Reshaping a nanobody against YjaB

The target was the putative N-acetyltransferase YjaB from Actinomycetes, possibly a single domain of it: MTLLIRPARPDEAAELTELALRSKAHWGYDAAFLARCRSELTLTPSDVAARLVWVAERDGRPVGLLVLGGEPPELELDMLFVDPPAIGTGAGRVLFEHAVATALAAGARRLWIEADPGAEPFYRHVGAVPAGTSVSPSTGRELPRLRYDLGTSPGLGSGA

The starting binder was a nanobody of 118 residues: QVQLQESGGGLVQAGGSLRLSCAASGSTDGILLMGWYRQAPGKEREFVAAITLSGSTVYADSVKGRFTISRDNAKNTVYLQMNSLKPEDTAVYYCAVRMRGDPPSLYWGQGTQVTVSS

In silico complex, binder last:
Amino acid sequence: MTLLIRPARPDEAAELTELALRSKAHWGYDAAFLARCRSELTLTPSDVAARLVWVAERDGRPVGLLVLGGEPPELELDMLFVDPPAIGTGAGRVLFEHAVATALAAGARRLWIEADPGAEPFYRHVGAVPAGTSVSPSTGRELPRLRYDLGTSPGLGSGA
Amino acid sequence: QVQLQESGGGLVQAGGSLRLSCAASGSTDGILLMGWYRQAPGKEREFVAAITLSGSTVYADSVKGRFTISRDNAKNTVYLQMNSLKPEDTAVYYCAVRMRGDPPSLYWGQGTQVTVSS
């Protein structure tokens, strides 16, 4: 199965917001909690036009969403969501690979991640390391903070 | 351990083309992405292009539209097609492989010289 990664279009903002909410809801959060998250998960057409927003697409349909924030050399993985029917198909890994490639092209040294606790094992598996905790402004919940280092030995003489 | 072997560098006139190759061998199962960097004399090594296992590509702004990265999965080989070359593209070009893991590892080739004459 082949996933295509492409920039999001501004007219997809509402659809991508709903994808993010479905993905968040998949992990068993109740409606009250999701209501508190809605503002932070909402994308507007202006957001899509102004930010680094990418879509994983299968059969012409969005199945995943990636949003990068921050400024080089310290970028942030603001959103990485997979539509529930596509969970287990590798879409999350493909989006993370794209995030790393995009961060490299932007000149970043590090990619920071504030992960849902349920997602921490995924980020650990792909190579992010624990780097403390943070507090969600919208929910007050303490979240794992992770760091993905983009280059630790870039110099001459480091080798194969 | 991953071993990388680059080829395809050389001397070319401005406006010309070259194709670089990088073959990966050894323990390749953990590859996150493959790419190219370059280092001009007196400058720091800079990102050129990368391709993920899924085929997603990214490029530095300075090469967008002129360079194309691709790969042959059967040969574990990545290519950099460089068109419309300019003197400022003169550099040693390094293949790089980023492996997933904790911590992630970055492996480099030995480099291949590209010289673009005006």

The site centred on the target helix running from R93 to A105, flanked by V126, G127 and the stretch from Y148 to L150. The binder met that helix with CDR1, CDR2 and framework residue F47, while CDR3 reached toward the flanking residues. Numbering is sequential along each chain and follows no antibody scheme. All structures and binding outcomes here came from computation, and none was measured. Each variant was built on the best design so far, the current lead, and compared with it.

We begin in CDR1 with L33E, which was predicted to bind much more weakly. The leucine had rested against the target's V100, A101 and L104, and with glutamate there, no reliable binding arrangement emerged. Burying a charge against this nonpolar patch was probably too costly.

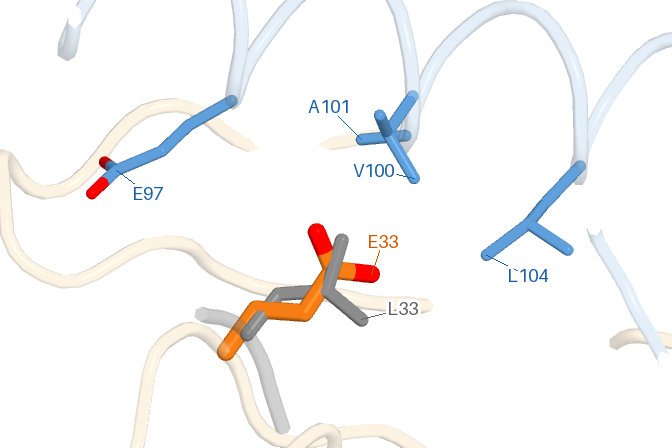
L33E near the target's E97, V100, A101 and L104, with the variant laid onto the earlier pose, the old side chain gray, the new one orange and target residues blue. Each close-up shows one of several predicted models, with close polar atoms joined by dashes; the text counts only contacts that most of the models share.

S54F, in CDR2, came out far behind in the prediction. The small serine had sat against the target's V94, whereas the phenylalanine variant could not be placed with confidence. A ring might seem a natural partner for valine, but there may have been no room for one.

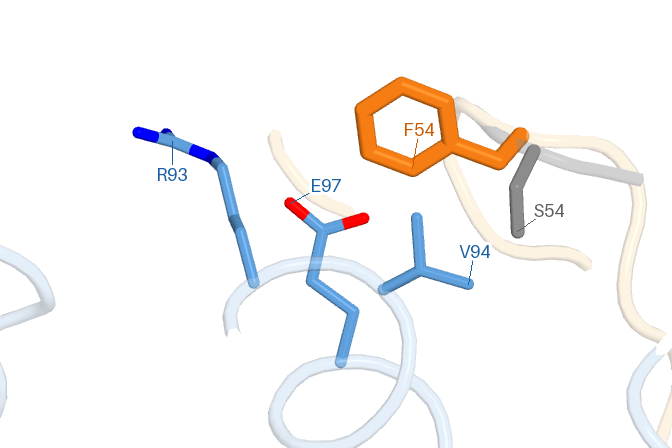
S54F with the target's R93, V94 and E97.

The CDR2 pair T52R and Y59D was computed to be strongly unfavorable. T52 had leaned on the target's E97, and Y59 had only grazed A105. Arginine could in principle pair with that glutamate, yet no dependable complex resulted. Crowding at position 52 or loss of the aromatic ring at 59 could have been responsible.

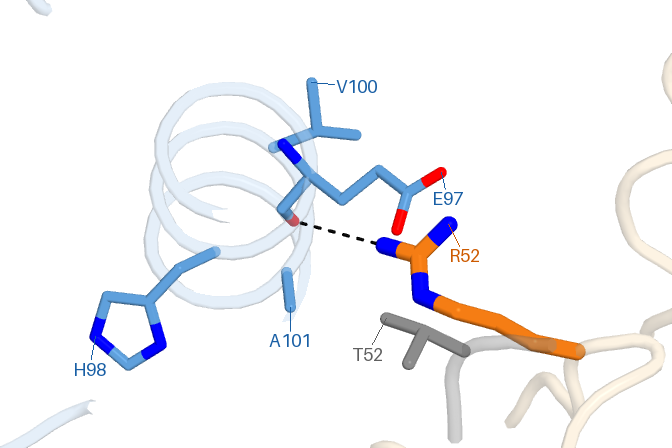
T52R with the target's E97, H98, V100 and A101.

I31R in CDR1, together with V58T in CDR2, was predicted to impair binding severely, leaving the binder's position uncertain. I31 had made no lasting target contact, while V58 had covered the target's A101 and A105. Both swaps made a nonpolar side chain more polar, and their effects could not be separated.

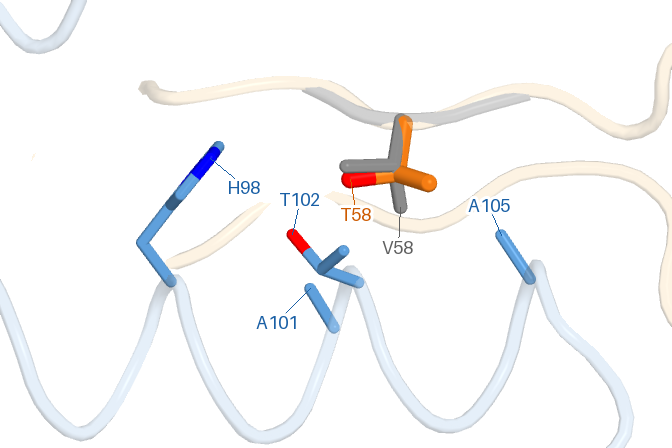
V58T beside the target's H98, A101, T102 and A105, with the variant laid onto the earlier pose.

In CDR3, P104Y left predicted binding about the same. The proline had lain against the target's G127 and Y148, and the tyrosine met D149 instead. Meanwhile the binder's V58 exchanged A105 for T102. This looked like an even trade of contacts, and the starting design remained the current lead.

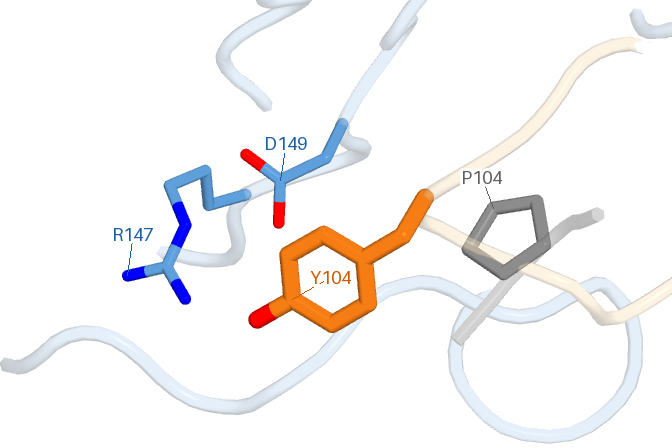
P104Y with the target's R147 and D149, the old binder laid onto the new pose.

S54M was predicted to bind far more weakly. Where serine had touched the target's V94, methionine gave no trustworthy arrangement. Since a flexible chain fared as poorly as a rigid ring, the likely explanation was that this position needed something small, or needed the serine hydroxyl.

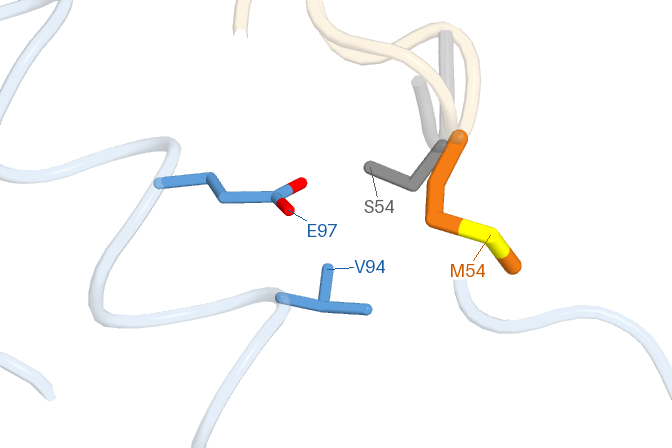
S54M with the target's V94 and E97.

G101L and S105I, both in CDR3, came out ahead in the prediction, and this variant became the current lead. G101 had brushed the target's V126 and G127, S105 had held no lasting contact, and neither new side chain engaged the target steadily. The contacts therefore did not explain the gain. A change in the loop's preferred shape was possible, but neither swap could be credited alone.

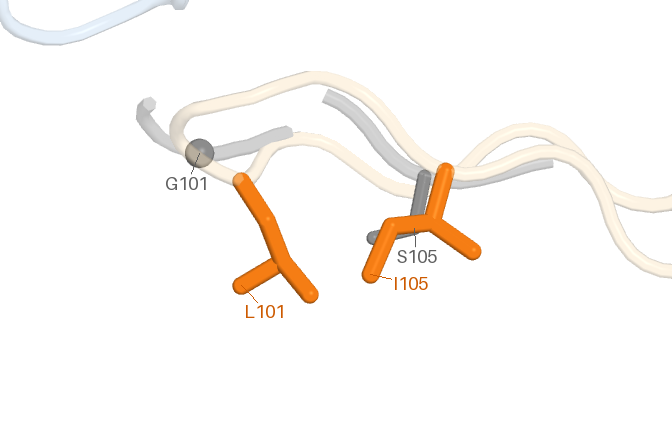
G101L and S105I, with no target residue near enough to be drawn.

Combining S54Y with the CDR3 swap R100H was computed to be very unfavorable. In the current lead, S54 touched the target's V94 and R100 touched V126, but the variant found no convincing placement. Tyrosine fitted the pattern of larger residues faring badly at position 54, so little could be concluded about the histidine.

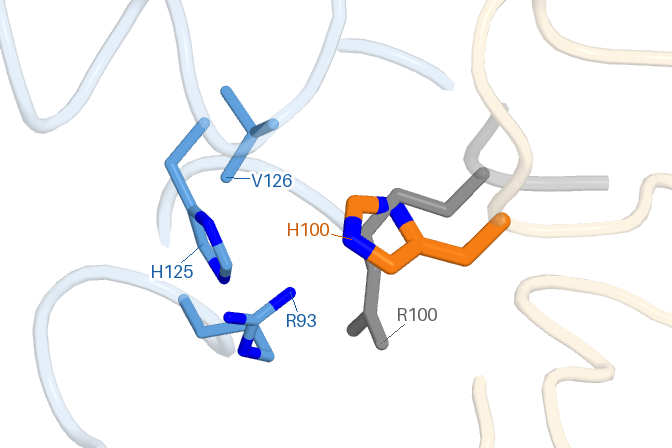
R100H with the target's R93, H125 and V126.

L33M was predicted to impair binding. Methionine kept the target's V100 and A101 but lost L104, and the neighboring binder residue L32 came away from E97 and V100. A new contact between the binder's P104 and the target's G127 evidently did not compensate. Being nonpolar seemed insufficient here, and leucine's branched shape probably fitted the helix better.

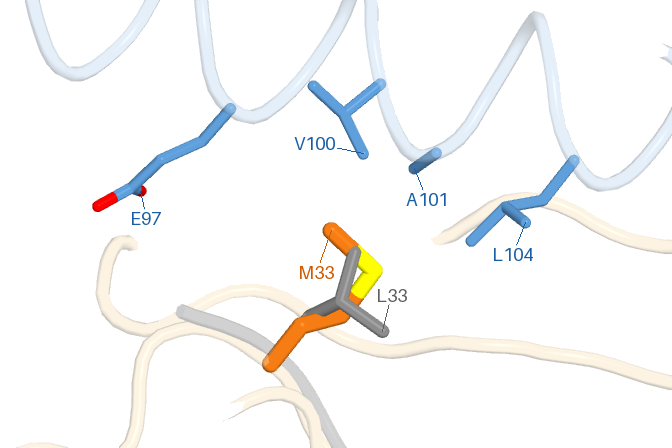
L33M with the target's E97, V100, A101 and L104.

Next door, L32F made essentially no difference to predicted binding and was not kept. Phenylalanine met the target's E97 and V100 just as leucine had, while the binder's L33 lost touch with V100 and L104. The larger ring was apparently tolerated but brought no net benefit.

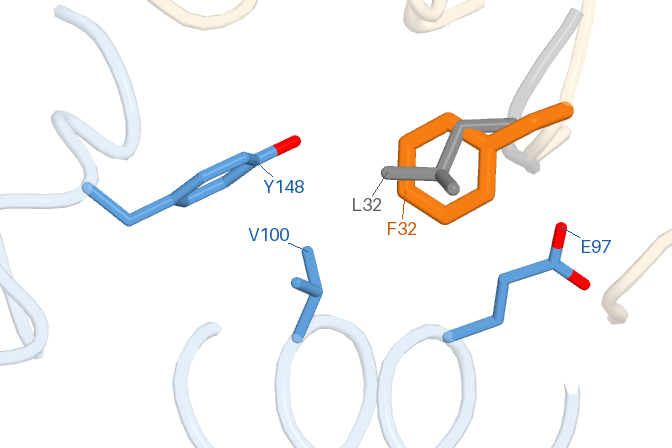
L32F with the target's E97, V100 and Y148.

R100Y was predicted to bind more tightly, and the swap joined L101 and I105 in the current lead. The arginine had contacted the target's V126, and in the starting design it had sat close to the like-charged R93. Tyrosine kept V126 while also lying against R93 and hydrogen bonding to it. A neutral ring with a polar tip plausibly suited this mixed surface better than another positive charge.

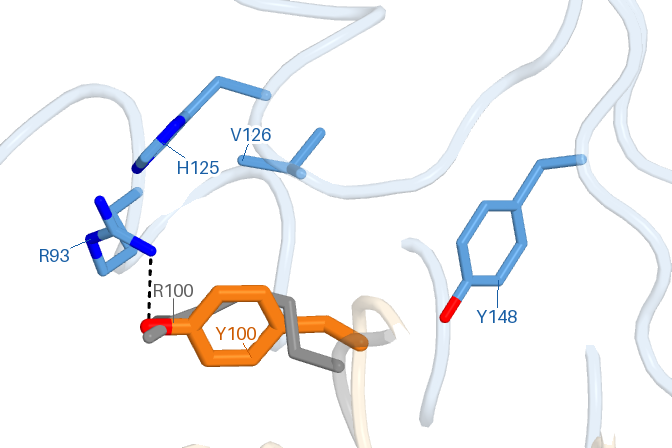
R100Y with the target's R93, H125, V126 and Y148.

V58T paired with I105N came out behind in the prediction. Valine had been touching the target's A101, and threonine touched both A101 and A105. Asparagine skimmed Y148, where isoleucine had made no steady contact. However, the binder shifted, losing the hydrogen bond from its S56 to the target's H98 and the contact of its framework R45 with P154. Those losses may have outweighed the additions, though either swap could have caused them.

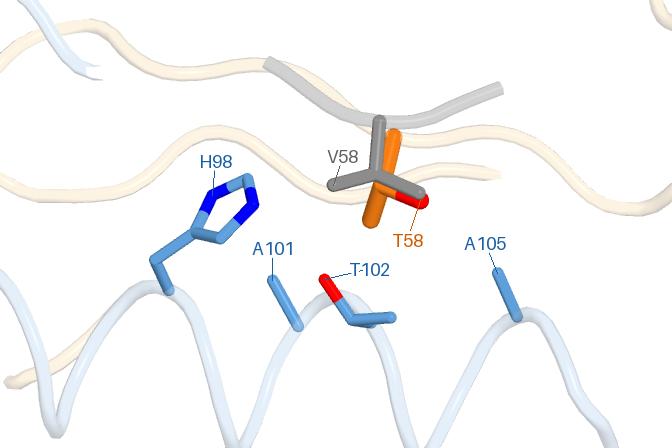
V58T with the target's H98, A101, T102 and A105.

V58W on its own was predicted to impair binding greatly. Valine had fitted against the target's A101, but with tryptophan the complex could not be modelled reliably. Alanine lets a partner approach a helix closely, and so large a ring probably prevented that approach.

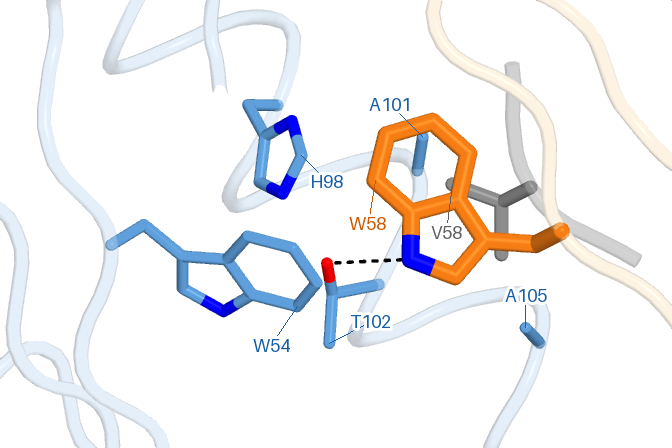
V58W with the target's W54, H98, A101, T102 and A105.

Y100D was computed to be highly unfavorable. Aspartate might have been expected to attract the target's R93, but it lost tyrosine's hydrogen bond and packing there and only just reached V126. The binder's R45 and W108 also parted from the target's P154. Reach and ring surface apparently mattered more than an opposite charge.

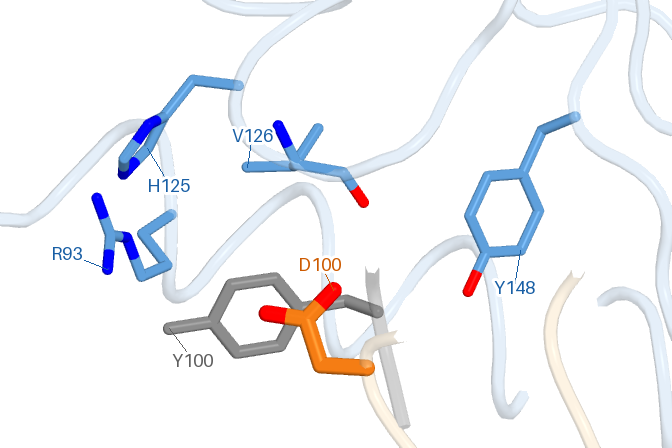
Y100D with the target's R93, H125, V126 and Y148.

R98K, in CDR3, was predicted to bind much more tightly and became the current lead. Like arginine, lysine lay along the target's Y148 and L150 and hydrogen bonded to the backbone of D149 and L150. The binder shifted, bringing its P104 against D149 and its L106 against the target's L104, while R45 and W108 left P154. The slimmer side chain may have let CDR3 settle more closely while preserving those backbone bonds.

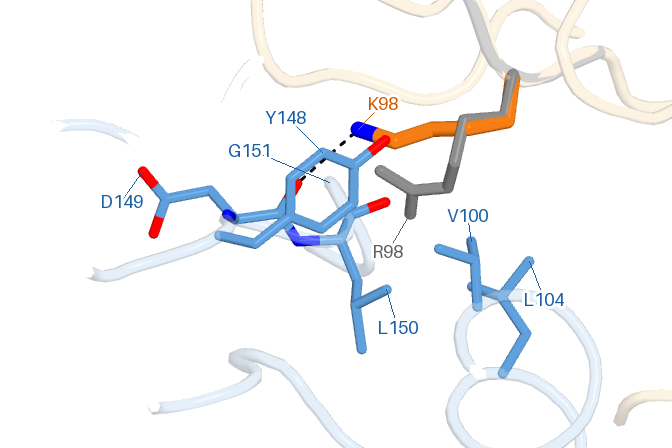
R98K with the target's V100, L104, Y148, D149, L150 and G151.

That variant was the best overall, carrying R98K, R100Y, G101L and S105I. It came out far ahead of the start in the prediction, with a confidently modelled interface. Its sequence was: QVQLQESGGGLVQAGGSLRLSCAASGSTDGILLMGWYRQAPGKEREFVAAITLSGSTVYADSVKGRFTISRDNAKNTVYLQMNSLKPEDTAVYYCAVKMYLDPPILYWGQGTQVTVSS

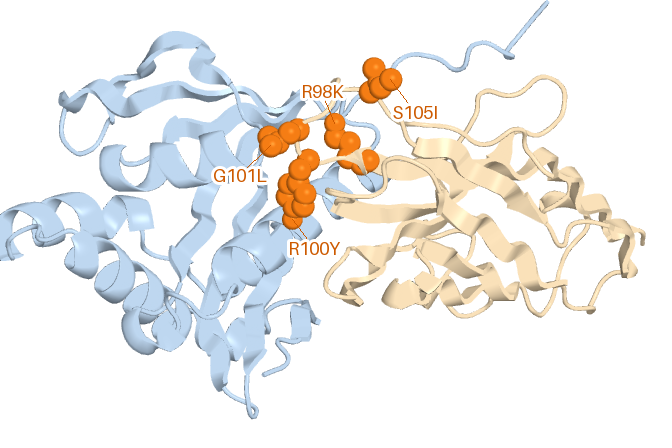
The whole final complex, with the target pale blue, the binder pale orange and the side chains that differ from the start as orange spheres.

So what did this target want from a binder? The predictions favored nonpolar cover for its V100, A101, L104 and A105, supplied by the binder's L32, L33, F47 and V58. Leucine did best at 33, leucine or phenylalanine served at 32, and compact valine was never bettered at 58. They also favored keeping small polar residues in CDR2. In the final model, T52 lay against the target's E97, S54 hydrogen bonded to E97, and S56 hydrogen bonded to H98.

In CDR3, the predictions favored lysine at 98, bonding to the target's backbone, and tyrosine at 100, spanning R93 and V126, with its hydrogen bond going to E97 in the final model. The binder's L106 added a backbone hydrogen bond to the target's G151, and L101 and I105 were favored as a pair for reasons the contacts left open. The things to avoid, by these predictions, were glutamate or methionine at 33, larger side chains at 54, tryptophan at 58 and aspartate at 100.